Engineer: Which surface of the target does this minibinder cover?

Analyst: The target is TonB from Alishewanella, possibly just one domain of it. The binder covers an exposed strand near the C-terminus, a neighbouring helix and nearby loops. All structures and changes in binding here are computed predictions, with nothing measured.

Engineer: The target sequence is MEEARAGGEGCATIEYVVTPDYQLHDVVALDASNRFFAREAKAAILKWQWQQLPAGLLTEPVKLQTRFEFCLETVEGRCDPEQLNARTQCRGDDMLPAVGYRVLVRS

The starting binder is MSEIFEEFLKEIYKYYDLIKRELKKGDKSKTSKTYKLPSGFYLTIKADGKDRAAVLEDPKRRGRVLIFGDDDDDDELIIFVIPYRQ

Predicted starting complex, target first:
């Protein structure tokens, strides 16, 4: 909870099943440091362009997992994939950075 | 992704007052409220008790931005760009 209110970093690992017709099933969060991170990671996976993939690529359902690393780019290079891959709070080898910024909206 | 991110930033700047107002509400119920903006973007306010976040999604499904307020600075937002795989 503290991370979300302070705009803190975190992670979420989502497990899902993709069928040969590119439908998603059993979408669940295996790990999450924050409920908003988990919810938005699930929503993003459901919105990926699955139907753009070649037909016939899958002959049976496949279970996948994707780890999202929510990282604030406060210093150049801080959110490089090598740095994020080394983090251990959330599981998974398929890591995607969700890079964040502090944005000044009124000057 | 910088051109797409700039479009997200422009939308955030345009609706800053709305976003900040919604993020500061003290409503303790779980709620979700979605605005269809004139630009075609969707702005969704999600609440979980006292915790609030906003989500901005473009009409072409090119990406999603998760937005938090900064409790220490009313002039700042914390945003995360959540990738859509192509």
């Amino acid at each position: 909870m503290e991370e979300a209110r302070a705009g803190g970093e975190g992670c979420a690992t989502i497990e899902y099943v993709v069928t040969p017709d590119y439908q998603l099933h059993d979408v669940v969060a295996l790990d999450a440091s924050n409920r908003f991170f988990a919810r938005e990671a699930k929503a993003a996976i459901l919105k990926w362009q699955w139907q753009q993939l070649p037909a016939g690529l899958l002959t049976e359902p496949v279970k996948l997992q994707t780890r999202f690393e929510f990282c604030l780019e406060t210093v150049e290079g801080r959110c490089d994939p090598e740095q994020l891959n080394a983090r251990t709070q959330c599981r998974g080898d398929d890591m995607l950075p969700a890079v964040g910024y502090r944005v000044l909206v009124r000057s | 992704m910088s051109e797409i991110f700039e479009e997200f930033l422009k939308e955030i700047y345009k609706y800053y007052d709305l976003i900040k107002r919604e993020l500061k509400k003290g409503d303790k119920s779980k709620t979700s409220k979605t605005y269809k903006l004139p630009s075609g973007f969707y702005l969704t306010i999600k609440a979980d008790g006292k915790d609030r976040a906003a989500v901005l999604e473009d009409p072409k499904r090119r990406g999603r931005v998760l937005i938090f307020g900064d409790d220490d600075d009313d002039d700042e937002l914390i945003i995360f760009v959540i990738p859509y795989r192509q």

How do they fit together?

Analyst: The binder's fifth strand pairs with the target strand running from Val99 to Val103. Its first helix lies over target Tyr101, Val103 and Val105, while its sheet faces the target helix bearing Phe36, Phe37 and Glu40. Each round is compared with the reference, the best design so far.

Engineer: The first round is Ile78His+Arg85Ile, in the binder's fifth strand and tail. What happens?

Analyst: It scores level with the reference. His78 keeps target Arg102 and trades Gly7 for Leu72. Ile85 loses the salt bridge to target Asp94 but still rests against Trp48 and Leu96, so that bridge looks dispensable.

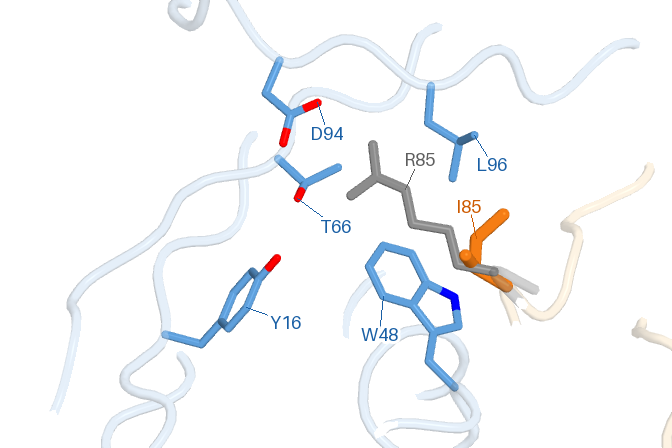
Arg85Ile near target Trp48, Asp94 and Leu96, with the old side chain gray, the new one orange and target residues blue. Dashes in these pictures mark polar contacts in a single prediction; the text counts only contacts that most of the models share.

Engineer: And Tyr13His+Arg52Glu, in the first helix and third strand?

Analyst: The prediction hardly moves. His13 holds on to target Val105 but no longer reaches Val103. Position 52 only grazes target Phe36, which may be why reversing its charge is tolerated.

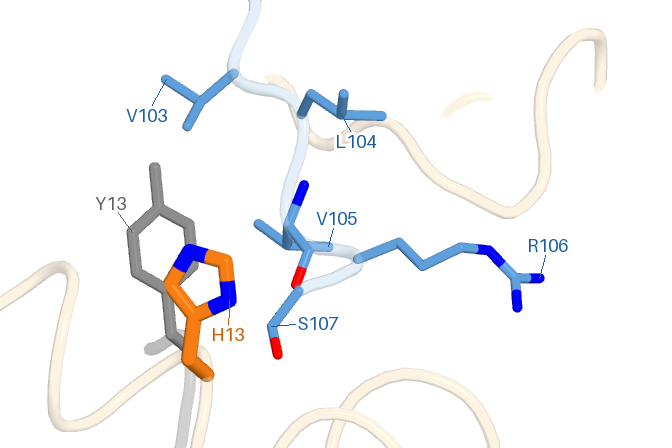
Tyr13His beside target Val103, Leu104 and Val105.

Engineer: What about Asp71Glu, in the acidic loop?

Analyst: No real change is predicted. Asp71 has no lasting partner, while the longer glutamate forms a salt bridge with target Arg5. A pairing between two loops may be too mobile to add much.

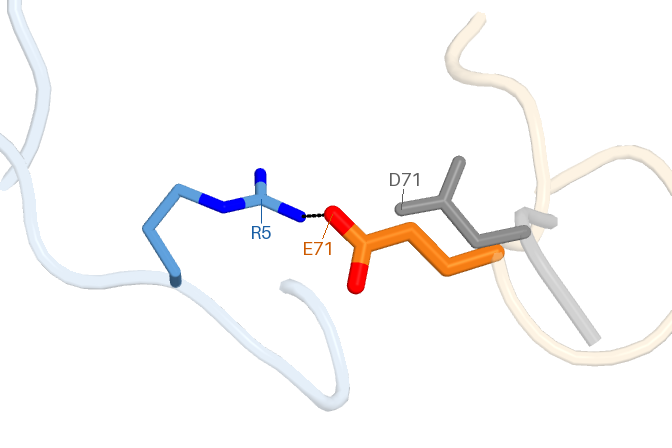
Asp71Glu with target Arg5.

Engineer: How does Arg52Val+Leu66Ile fare, in the third and fourth strands?

Analyst: It ties with the reference. Position 52 stays peripheral, and Ile66 meets target Phe37 and Glu40 as leucine does, preserving the hydrophobic contact.

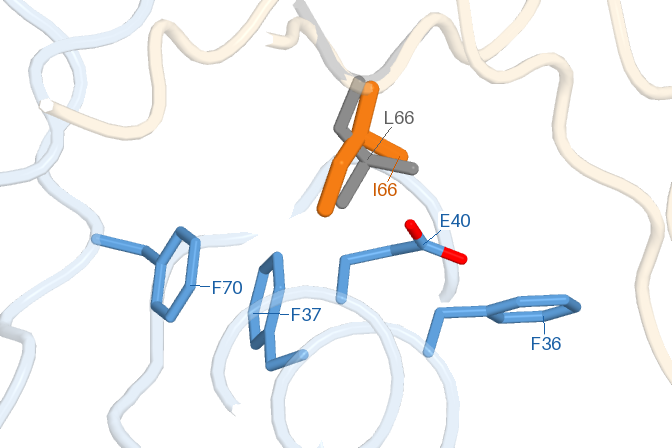
Leu66Ile facing target Phe36, Phe37 and Glu40.

Engineer: What does Ala53Glu do in the third strand?

Analyst: It is predicted to destabilize the complex. Ala53 sits against target Phe36. Glutamate gives that up for a salt bridge to target Arg39, while approaching the equally negative Glu40. Binder Val55 and Ile82 lose touch with Glu40, and binder Phe68 with target Phe37. Added bulk and charge probably disturb a close fit against the helix.

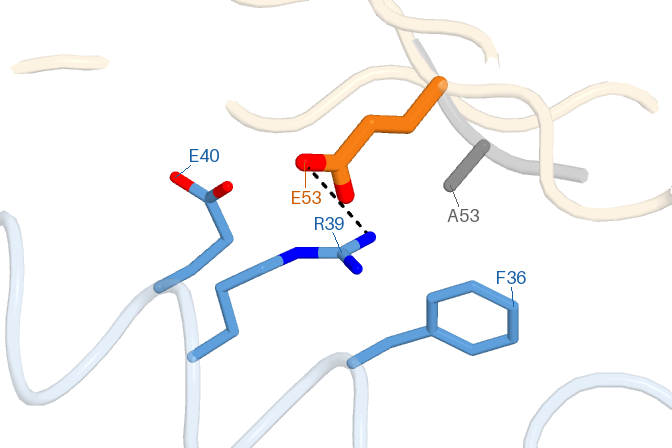
Ala53Glu among target Phe36, Arg39 and Glu40.

Engineer: Next is Ile79Val+Phe80Tyr, both in the fifth strand.

Analyst: This pair scores above the reference and is carried forward. Val79 retains isoleucine's backbone hydrogen bonding to target Tyr101 and its contact with Val103. Tyr80 keeps the ring among target Phe37, Phe70, Cys71, Leu72 and Gly100, and adds hydrogen bonds to the backbone of Gly7 and Gly8. A hydroxyl finding partners at the rim of a hydrophobic pocket is a plausible explanation, though neither substitution is tested alone.

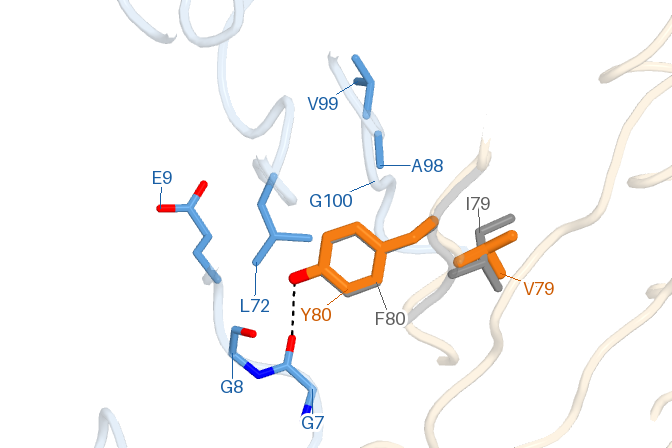
Phe80Tyr and Ile79Val near target Gly7, Gly8, Leu72 and Gly100.

Engineer: What comes of Asp70Asn, in the acidic loop?

Analyst: It scores about the same as the new reference. Neither side chain holds a persistent target contact in this comparison, so the charge seems to matter little.

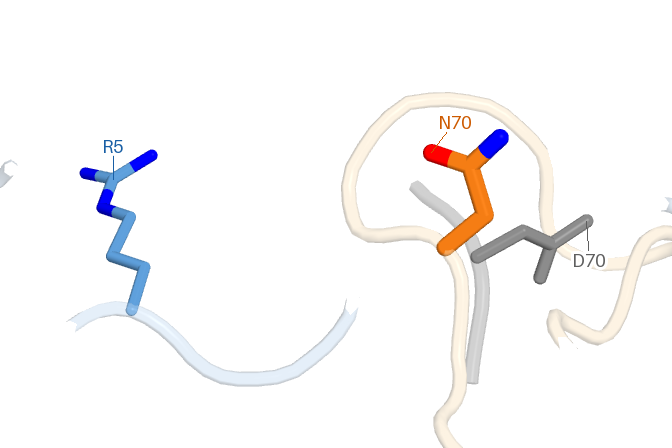
Asp70Asn with target Arg5.

Engineer: And Tyr16Trp+Val79Lys, in the first helix and fifth strand?

Analyst: That falls far below the reference. Trp16 still touches target Val105, and Lys79 keeps the contacts with target Tyr101 and Val103. Further away, binder Asp48, Val55 and Leu66 lose contacts with the target helix. The local contacts don't explain the drop. A charge in hydrophobic surroundings or the larger ring could shift the binder, but their effects can't be separated.

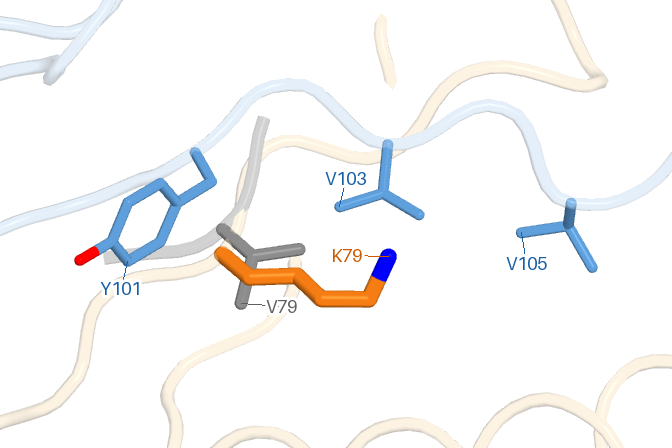
Val79Lys beside target Tyr101, Val103 and Val105.

Engineer: What about Tyr16Met, at that same helix position?

Analyst: Predicted binding is essentially unchanged. Methionine takes over the contact with target Val105, suggesting that no aromatic ring is needed there.

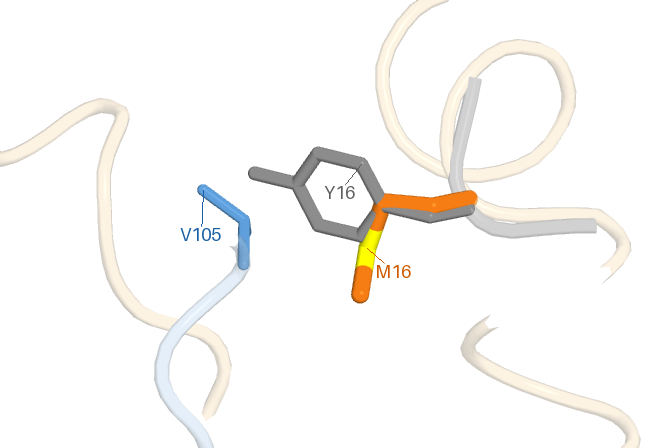
Tyr16Met with target Val105.

Engineer: How does Asp48Gln do in the second strand?

Analyst: It comes out even. Aspartate forms salt bridges with target Arg35 and Arg39. Glutamine instead lies against Arg35 and hydrogen-bonds to Arg39, while staying beside Phe36. A neutral polar group apparently serves as well.

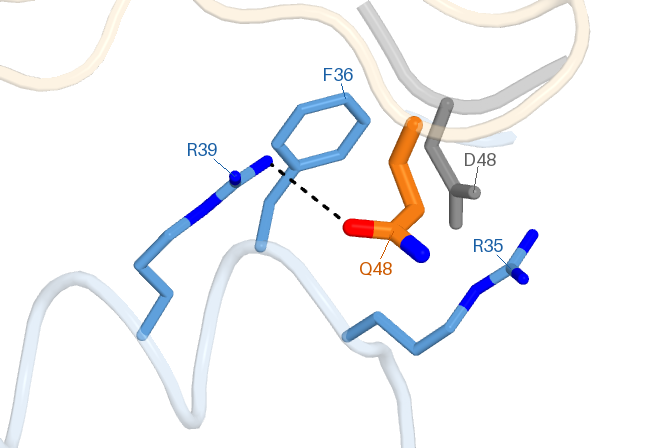
Asp48Gln near target Arg35, Phe36 and Arg39.

Engineer: Then Ala47Val+Leu66His, in the second and fourth strands?

Analyst: The pair is predicted to destabilize the complex greatly. Val47 loses alanine's faint contact with the target helix. His66 hydrogen-bonds to target Glu40 but abandons leucine's contacts with Phe36 and Phe37, and binder Val55 slips off Glu40. Uncovering those rings is a likely cost, consistent with isoleucine being tolerated, although Val47 may contribute.

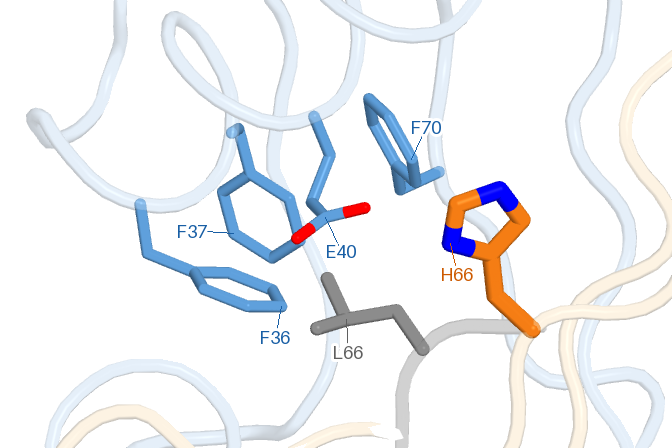
Leu66His facing target Phe36, Phe37 and Glu40.

Engineer: What happens with Tyr16Ser in the first helix?

Analyst: Serine scores above the reference and is kept. It still touches target Val105, and binder Lys20, a helical turn along, now reaches that valine too. A small side chain may let the helix settle closer, as the bulkier tyrosine and methionine would not.

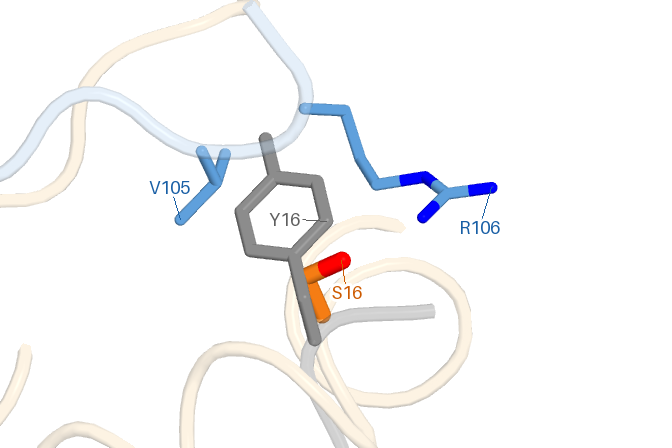
Tyr16Ser near target Val105 and Arg106.

Engineer: And Gln86Thr, at the binder's C-terminus?

Analyst: It makes no appreciable difference to the prediction. Glutamine only brushes target Gln49 and Gln52, and threonine finds no regular partner, so there seems little to lose.

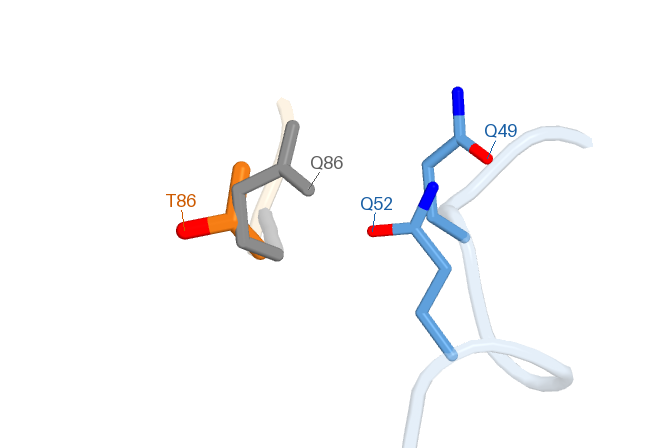
Gln86Thr with target Gln49 and Gln52.

Engineer: What about Arg64Lys, in the fourth strand?

Analyst: The two score alike. Lysine preserves the salt bridge to target Glu40, adds a hydrogen bond to its backbone and touches Ala44 instead of Ala43. It also avoids arginine's proximity to the positive target Lys47, without evident benefit.

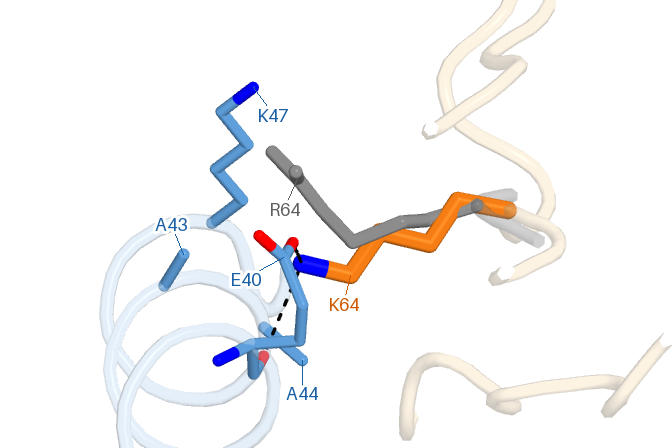
Arg64Lys among target Glu40, Ala43, Ala44 and Lys47.

Engineer: How does Arg64Leu+Glu76Tyr fare, in the fourth and fifth strands?

Analyst: It scores on a par with the reference. Leu64 loses the salt bridge to target Glu40 and hardly reaches the helix. Tyr76 loses the bridge to target Arg102 but lies along Arg102, Val103 and Leu104. Either these bridges are worth little, or the ring compensates.

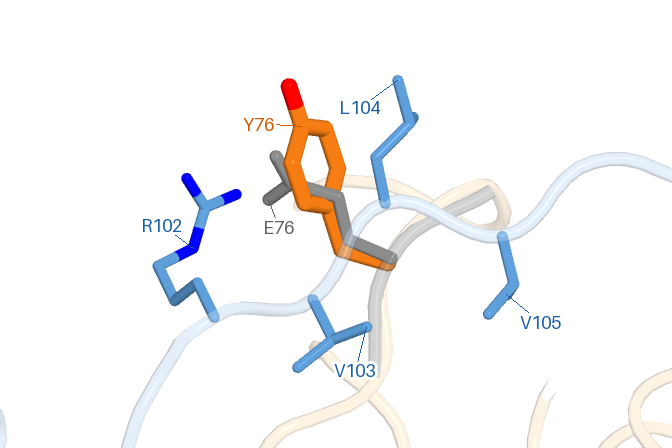
Glu76Tyr along target Arg102, Val103 and Leu104.

Engineer: And Phe5Trp+Arg61Gln, in the first helix and a loop?

Analyst: The predicted effect is neutral. Trp5 extends phenylalanine's contact with target Tyr101 to Val103, and Gln61 removes a positive charge near target Lys47. However, binder Pro83 loses its backbone hydrogen bond to target Trp48, which may offset any gain.

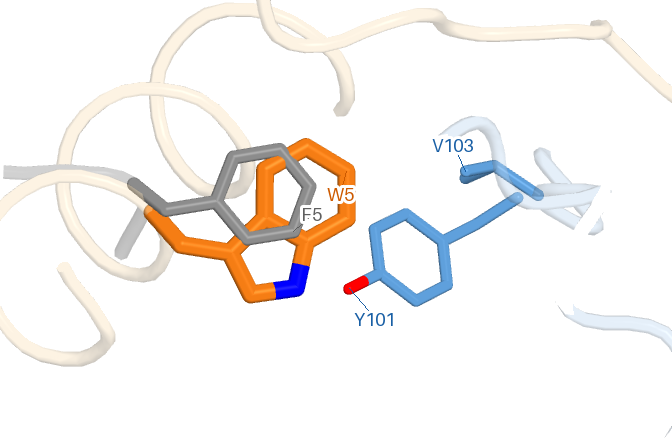
Phe5Trp with target Tyr101 and Val103.

Engineer: Which design comes out best overall?

Analyst: The one carrying Tyr16Ser+Ile79Val+Phe80Tyr. It scores above the start, and its interface is modelled with confidence. Its sequence is MSEIFEEFLKEIYKYSDLIKRELKKGDKSKTSKTYKLPSGFYLTIKADGKDRAAVLEDPKRRGRVLIFGDDDDDDELIVYVIPYRQ

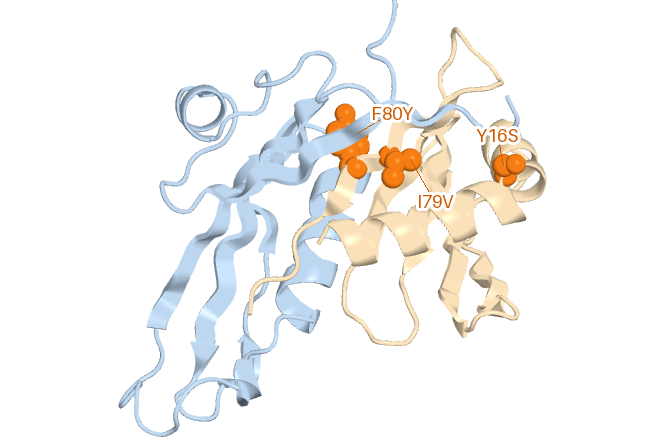
The whole final complex, with the target pale blue, the binder pale orange and side chains that differ from the start as orange spheres.

Engineer: So what does this target want from a binder?

Analyst: The predictions favor a paired strand, with binder Leu77, Val79 and Val81 hydrogen-bonding through their backbones to target Val103, Tyr101 and Val99. The preferred design combines a compact hydrophobic residue at 79 with tyrosine at 80, whose ring fills the pocket by target Phe37 and Phe70 while reaching the glycine loop. Binder Ile82 through Arg85 extend the interface toward target Trp48 and Leu96.

Against target Phe36 and Phe37, they favor a small nonpolar residue at binder position 53 and leucine or isoleucine at 66, alongside binder Phe68. Over the target strand, they favor hydrophobic side chains at binder positions 5 and 9, and small serine at 16.

The salt bridges varied around the edges appear replaceable, and adding one is no assurance of better predicted binding. Avoid glutamate at binder position 53, and be wary of histidine at 66 or lysine at 79, though each is seen only with a second substitution. On this target, the predictions favor polar groups that add to hydrophobic contact without displacing it.